A minibinder against an XRE family transcriptional regulator

The starting design is a 79-residue helical minibinder that rests its first and third helices against an XRE family transcriptional regulator. All structures and outcomes described here are computed predictions, and none has been tested experimentally.

Target sequence: MNSASELGATLQRTRKSHGLTQEQLAELAGISERTLRSIERGAGNPSIEAVLSVVEVLGLRIVVTE

Starting binder sequence: MNIEGLTKIEKFLYEAKQAGEASPETTKYAKLIKEEEERLAKTESPEEREEIKSIIRSLKSKFVQSMVKARKEKREANQ

The predicted pose of the binder on its target:
Amino acid sequence: MNSASELGATLQRTRKSHGLTQEQLAELAGISERTLRSIERGAGNPSIEAVLSVVEVLGLRIVVTE
Amino acid sequence: MNIEGLTKIEKFLYEAKQAGEASPETTKYAKLIKEEEERLAKTESPEEREEIKSIIRSLKSKFVQSMVKARKEKREANQ
Repeated sequence: MNSASELGATLQRTRKSHGLTQEQLAELAGISERTLRSIERGAGNPSIEAVLSVVEVLGLRIVVTE
Repeated sequence: MNIEGLTKIEKFLYEAKQAGEASPETTKYAKLIKEEEERLAKTESPEEREEIKSIIRSLKSKFVQSMVKARKEKREANQ
């Protein structure tokens, strides 16, 4: 399991826990539903901006450690 | 203005209100989001536009959190 898949699964679980559909979250994050599906699956080449927008809308933070 | 004429955040707020999942905080953040989106539409500087977009994302996060809180409180009140 790569890091993109792990992040995507976390984003999907968080979205579902907030009671949001993919359509609703995509609209809030300013991205397409297709892009959001790719992000949640850890697939494709979504921009970092798209990923961070989803993270922020869900109230999460990405922490980078050494 | 009817549902068809509303912005996306206004439609979201309307839906949340119909479901009993909107609080005064939810309404406040929806209004702030609309105001910043209007400001973004009038702003041409790329740097200023990115700053406004960042503000909008933060407000959307708070909007979602207020709705989640309101939904939880409704669920607990109905038990």

Helix 3 supplies most of the interface. Binder R57 lies against target S53 and forms a salt bridge with target E56, whose backbone takes a hydrogen bond from binder S61. Binder K60 reaches target L28, while V64, V68 and R71 gather around target H18. From helix 1, K8 touches target E27 and F12 covers target L20, Q24 and L28. Every swap is in the binder, and each variant is built on and compared with the working design, the best one so far.

R71H, toward the end of helix 3, ranks worse. Arginine donates a hydrogen bond to the backbone of target H18, whereas histidine makes no lasting contact, probably for lack of reach. Some contacts with target L20 and E56 also disappear.

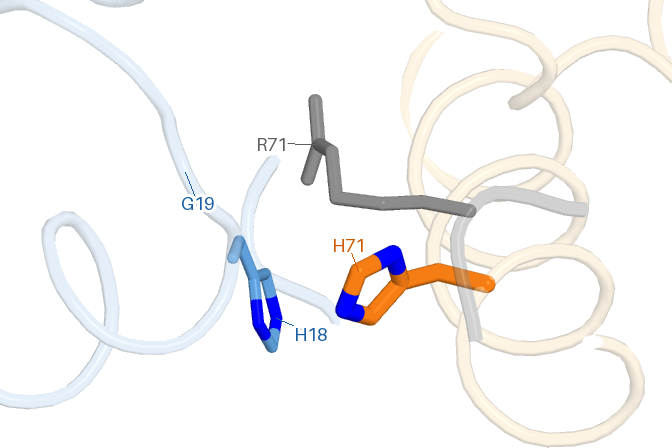
R71H near target H18 and G19, with the old side chain in gray, the new one in orange and target residues in blue. These views use one predicted model apiece and draw its polar contacts as dashes; some don't hold up in repeat predictions, and the text doesn't count them.

Pairing F12V in helix 1 with S58D in helix 3 leaves the ranking about the same, and neither is kept. Valine retains target Q24 and L28 but loses L20. The backbone hydrogen bond between binder S58 and target E56 gives way to a glancing contact. New packing of binder K60 on target V57 and binder F63 on target L28 may offset these losses.

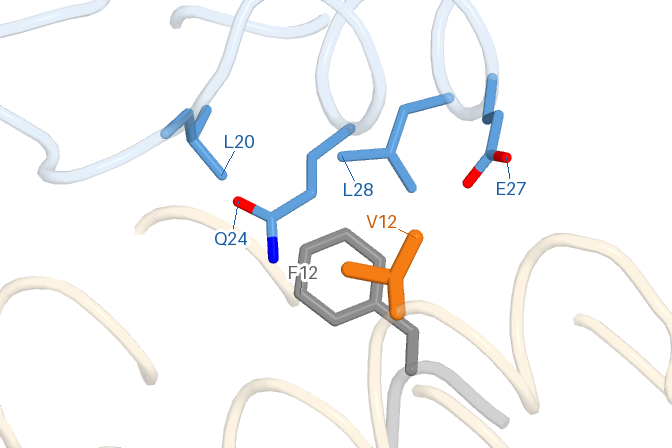
F12V beside target L20, Q24, E27 and L28.

The predicted effect of R71D is negative. The bond to target H18 goes again, as does the contact of binder F12 with target L20. Aspartate is short and cannot donate to a backbone carbonyl, so both swaps at 71 suggest that a long hydrogen bond donor suits this spot.

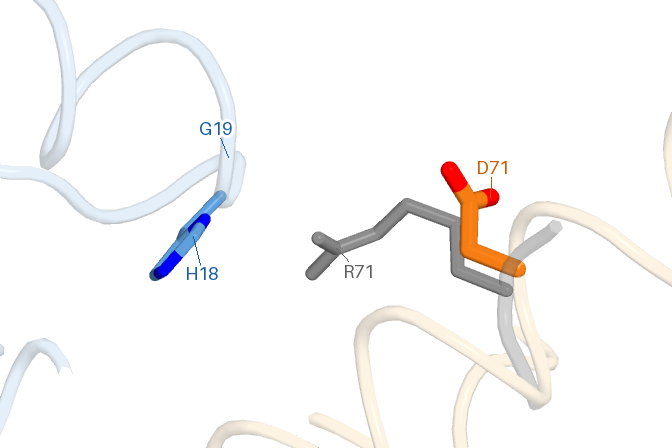
R71D near target H18 and G19.

S61V, in the middle of the helix 3 interface, is disfavored by the calculation. Serine bonds to the backbone of target E56 and touches target V57. Valine only leans on E56, and the bond from binder S58 is lost too. The missing hydroxyl is a likely cause.

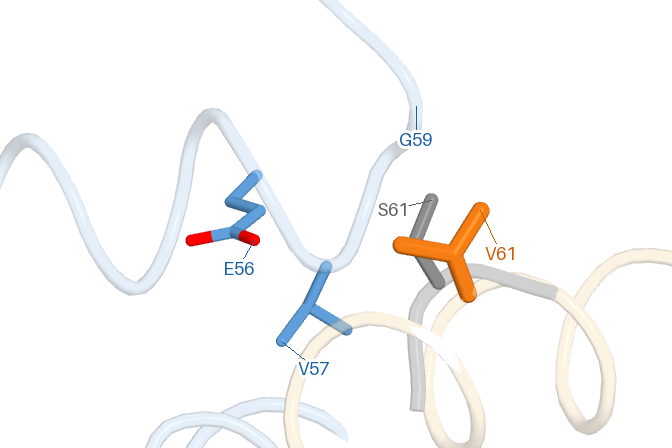
S61V with target E56, V57 and G59.

F12M together with the loop swap E21D ranks better, and both enter the working design. Methionine keeps target Q24 and L28 and trades L20 for E27. Binder K8 gains a salt bridge to that E27, while binder S58 loses its bond to target E56. Flexible methionine may fit this partly polar patch better than a rigid ring. Position 21 has no persistent contact before or after, but the two effects are not separated.

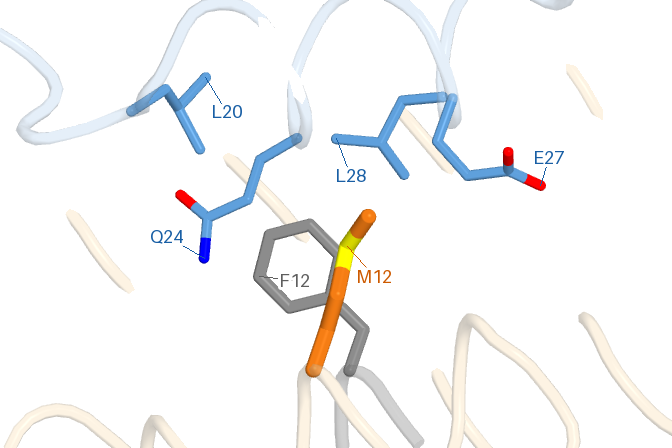
F12M among target L20, Q24, E27 and L28.

E50K, early in helix 3, is computed to be neutral and is not retained. Binder E50 sits near the like-charged target E49 in the starting design, but in this comparison neither glutamate nor lysine holds a target contact, which may be why reversing the charge matters little.

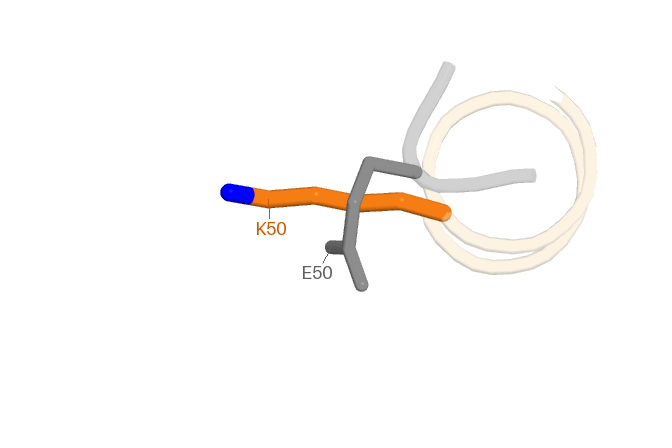
E50K, with no target residue near enough to draw.

The variant carrying S61N and Q65F ranks lower. Asparagine bonds to the backbone of target V57 in place of serine's bond to E56. Binder Q65, which in the working design bonds to the backbone of target L58, becomes a phenylalanine with no stable partner. Either change to these polar contacts could be responsible.

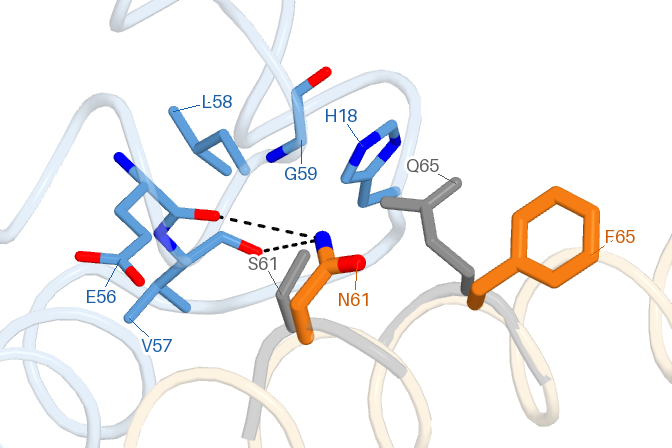
S61N and Q65F with target H18, E56, V57, L58 and G59.

K60A is computed to be favorable and is carried forward. Lysine touches target L28 and bonds to its backbone. Alanine gives up that bond and nestles against both L28 and V57 of the target. A small nonpolar side chain plausibly lets helix 3 sit more snugly on this hydrophobic pair. The gain comes even though binder E37 and E50 now lie near like charges, target E27 and E49 respectively.

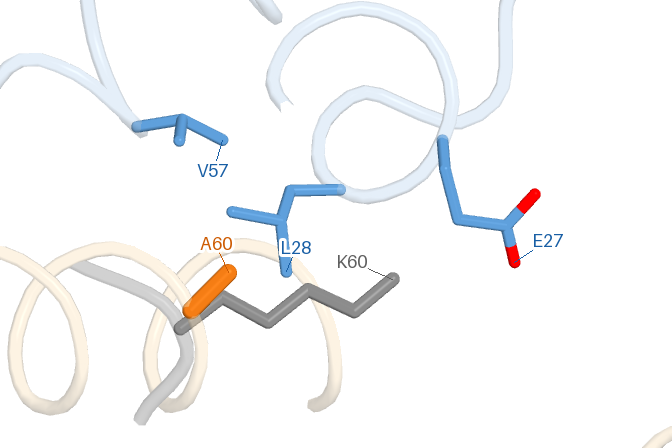
K60A facing target E27, L28 and V57.

R57E ranks far worse. Arginine rests on target S53 and pairs with target E56, and with glutamate the binder has no reliably predicted placement. Replacing a salt bridge with two facing acids is a reasonable explanation, though there are no new contacts to confirm it.

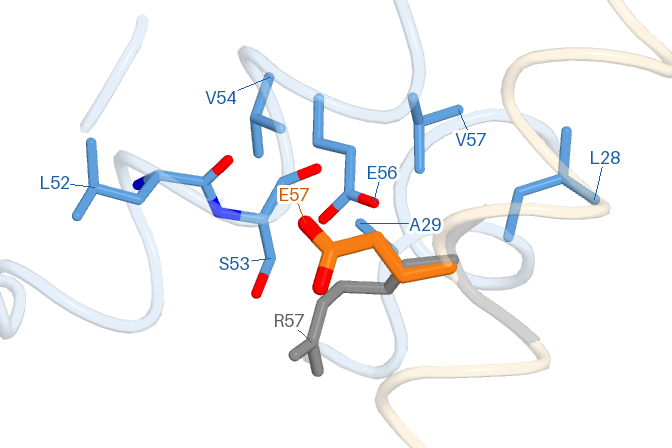
R57E overlaid on the earlier pose, near target S53, E56 and V57.

The calculation strongly disfavors S54Y combined with R57L. Binder S54 only grazes target E56 beforehand, whereas R57 makes a salt bridge that leucine cannot form. The variant's placement is uncertain, and this pair alone cannot show which swap is responsible.

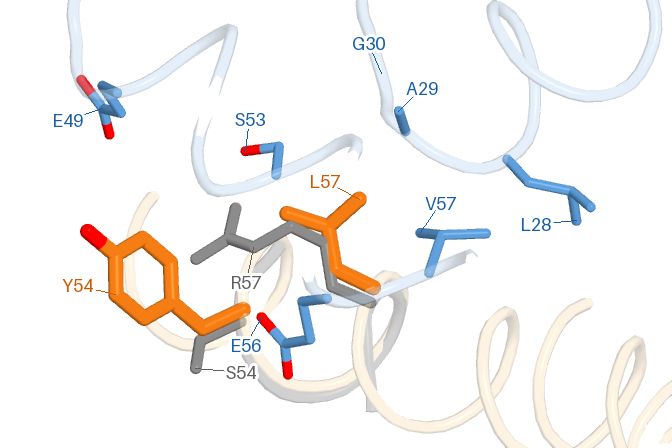
S54Y and R57L overlaid on the earlier pose, near target E49, S53, E56 and V57.

M12L with M67R, in helices 1 and 3, has a large negative predicted effect. Leucine keeps target Q24 and L28 but loses E27. Binder M67 skims target L20, and arginine there skims G19, L20 and Q24. Binder E37 also no longer sits close to target E27. These modest shifts do not explain so large a drop.

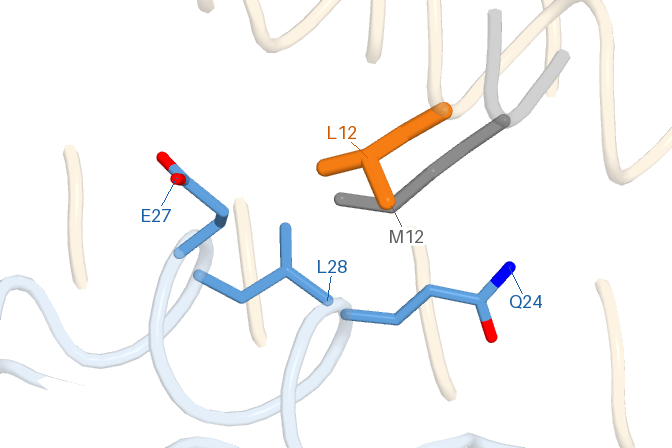
M12L beside target Q24, E27 and L28.

On its own, R57L ranks far lower. With the arginine that engages target S53 and E56 gone, the prediction settles on no dependable arrangement. This swap is therefore enough for a large loss without S54Y, and since leucine is uncharged, repulsion cannot be the whole story at 57.

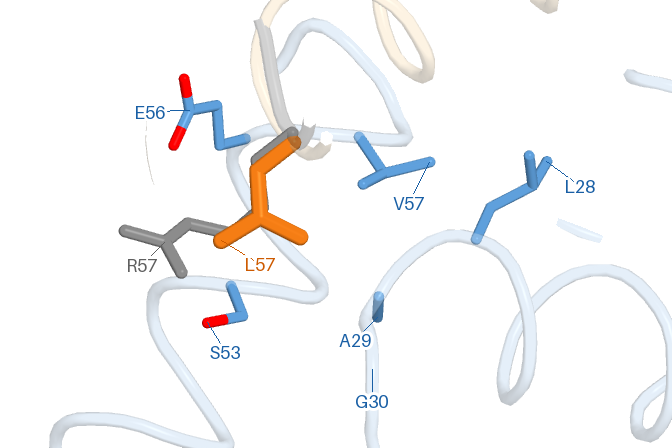
R57L overlaid on the earlier pose, near target L28, S53, E56 and V57.

R57F is computed to be highly unfavorable. The ring offers bulk for packing against target S53 but no charge for E56, and the binder again cannot be placed with confidence. Size apparently does not substitute for the salt bridge.

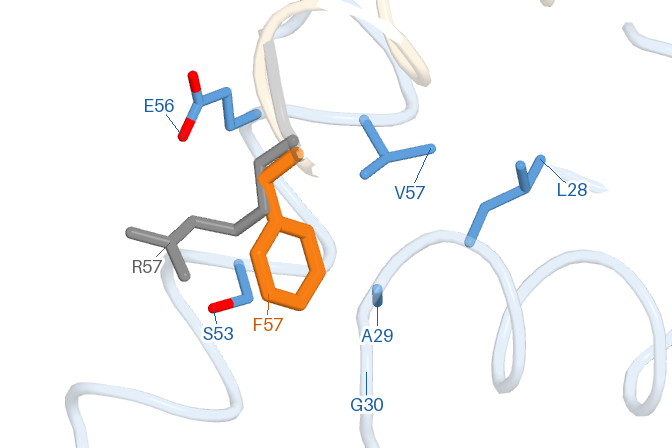
R57F overlaid on the earlier pose, near target L28, S53, E56 and V57.

With V64Q, the design ranks much worse. Valine sits against target H18 and L20, and the glutamine variant yields no trustworthy pose. A longer, polar side chain probably fits poorly in a space suited to a compact hydrophobic one.

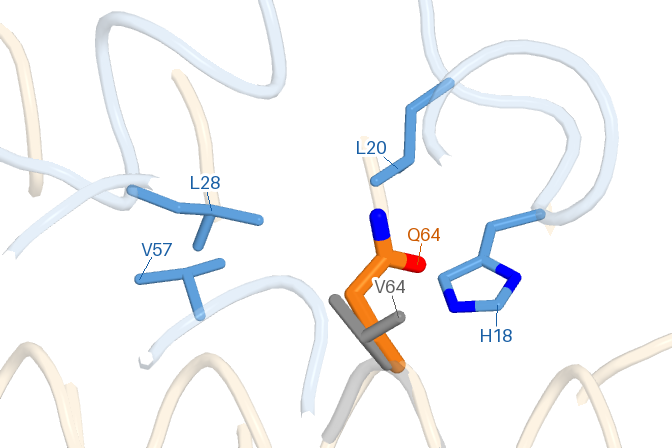
V64Q overlaid on the earlier pose, among target H18, L20, L28 and V57.

E37Y in helix 2, made together with R57V, is heavily disfavored. It removes an acid near target E27 along with the salt bridge to target E56, and the binding geometry becomes uncertain. The other swaps at 57 point to arginine loss as the likely cause, leaving the effect of E37Y unknown.

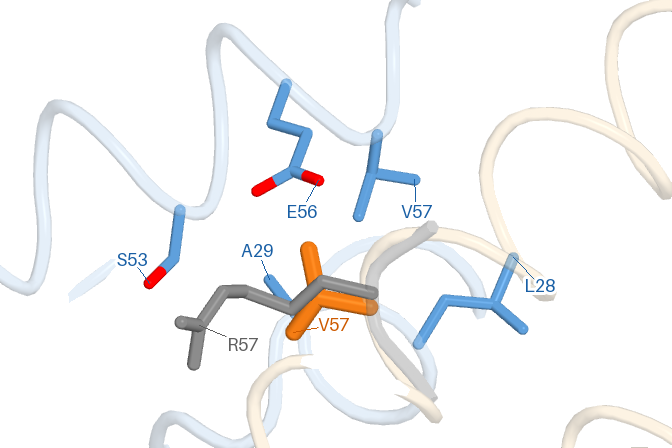
R57V overlaid on the earlier pose, near target S53, E56 and V57.

The predicted effect of M12F plus V68I is strongly negative. Beforehand, methionine touches target Q24, E27 and L28, and valine touches target H18. Afterward, no reliable pose emerges. Added bulk at both sites may disturb the fit, but phenylalanine is accommodated in the starting design and V68I is not tested alone, so the cause stays open.

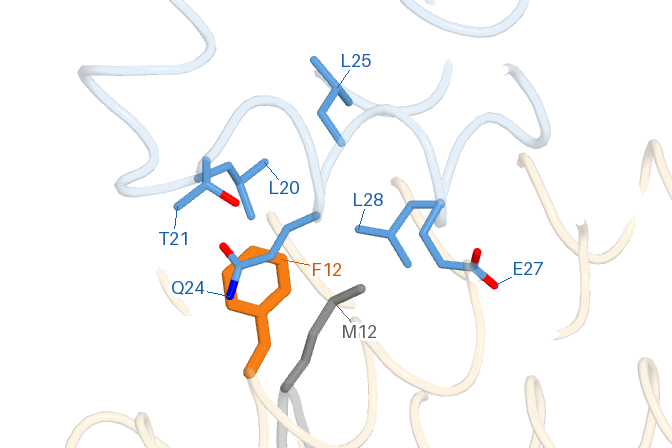
M12F overlaid on the earlier pose, near target L20, Q24, E27 and L28.

R75E, near the end of helix 3, ranks higher and joins the working design. Neither residue keeps a contact with the target, so the interface does not explain the gain. An effect on the binder's own lysine- and arginine-rich tail is one possibility.

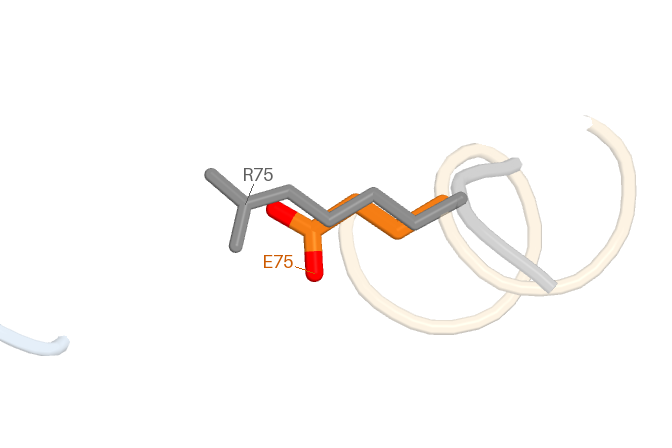
R75E, with no target residue near enough to draw.

The best design overall carries F12M, E21D, K60A and R75E. It ranks far better than the start, and its interface is predicted with confidence.

Final binder sequence: MNIEGLTKIEKMLYEAKQAGDASPETTKYAKLIKEEEERLAKTESPEEREEIKSIIRSLASKFVQSMVKARKEKEEANQ

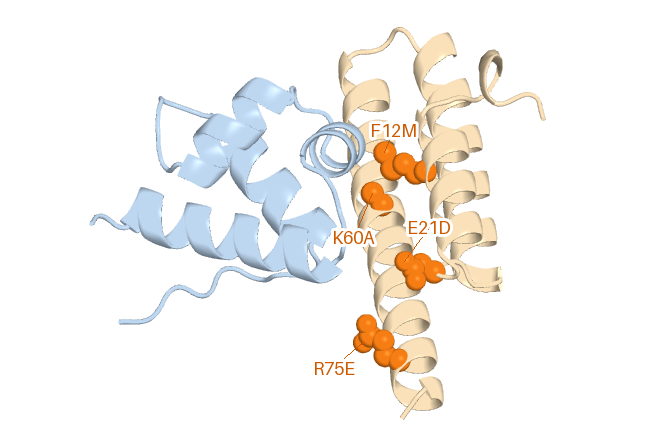
The final complex, with the target in pale blue, the binder in pale orange and side chains that differ from the start as orange spheres.

Against this target, the predictions favor arginine at binder position 57 to pair with target E56, followed along helix 3 by compact side chains: alanine at 60 against target L28 and V57, serine at 61 to bond to the E56 backbone, and valine at 64 against target H18 and L20. Binder F63 adds packing on target L28, and binder V68 and R71 hold target H18. On helix 1, the favored design has methionine at 12 across target Q24, E27 and L28, flanked by K8 pairing with target E27 and E15 bonding to target Q24.

The predictions argue most strongly against acidic or hydrophobic replacements for binder R57 and against glutamine at 64. They also disfavor giving up the serine at 61 or shortening the arginine at 71. The paired swaps M12L with M67R and M12F with V68I are best avoided, although their individual contributions remain unresolved.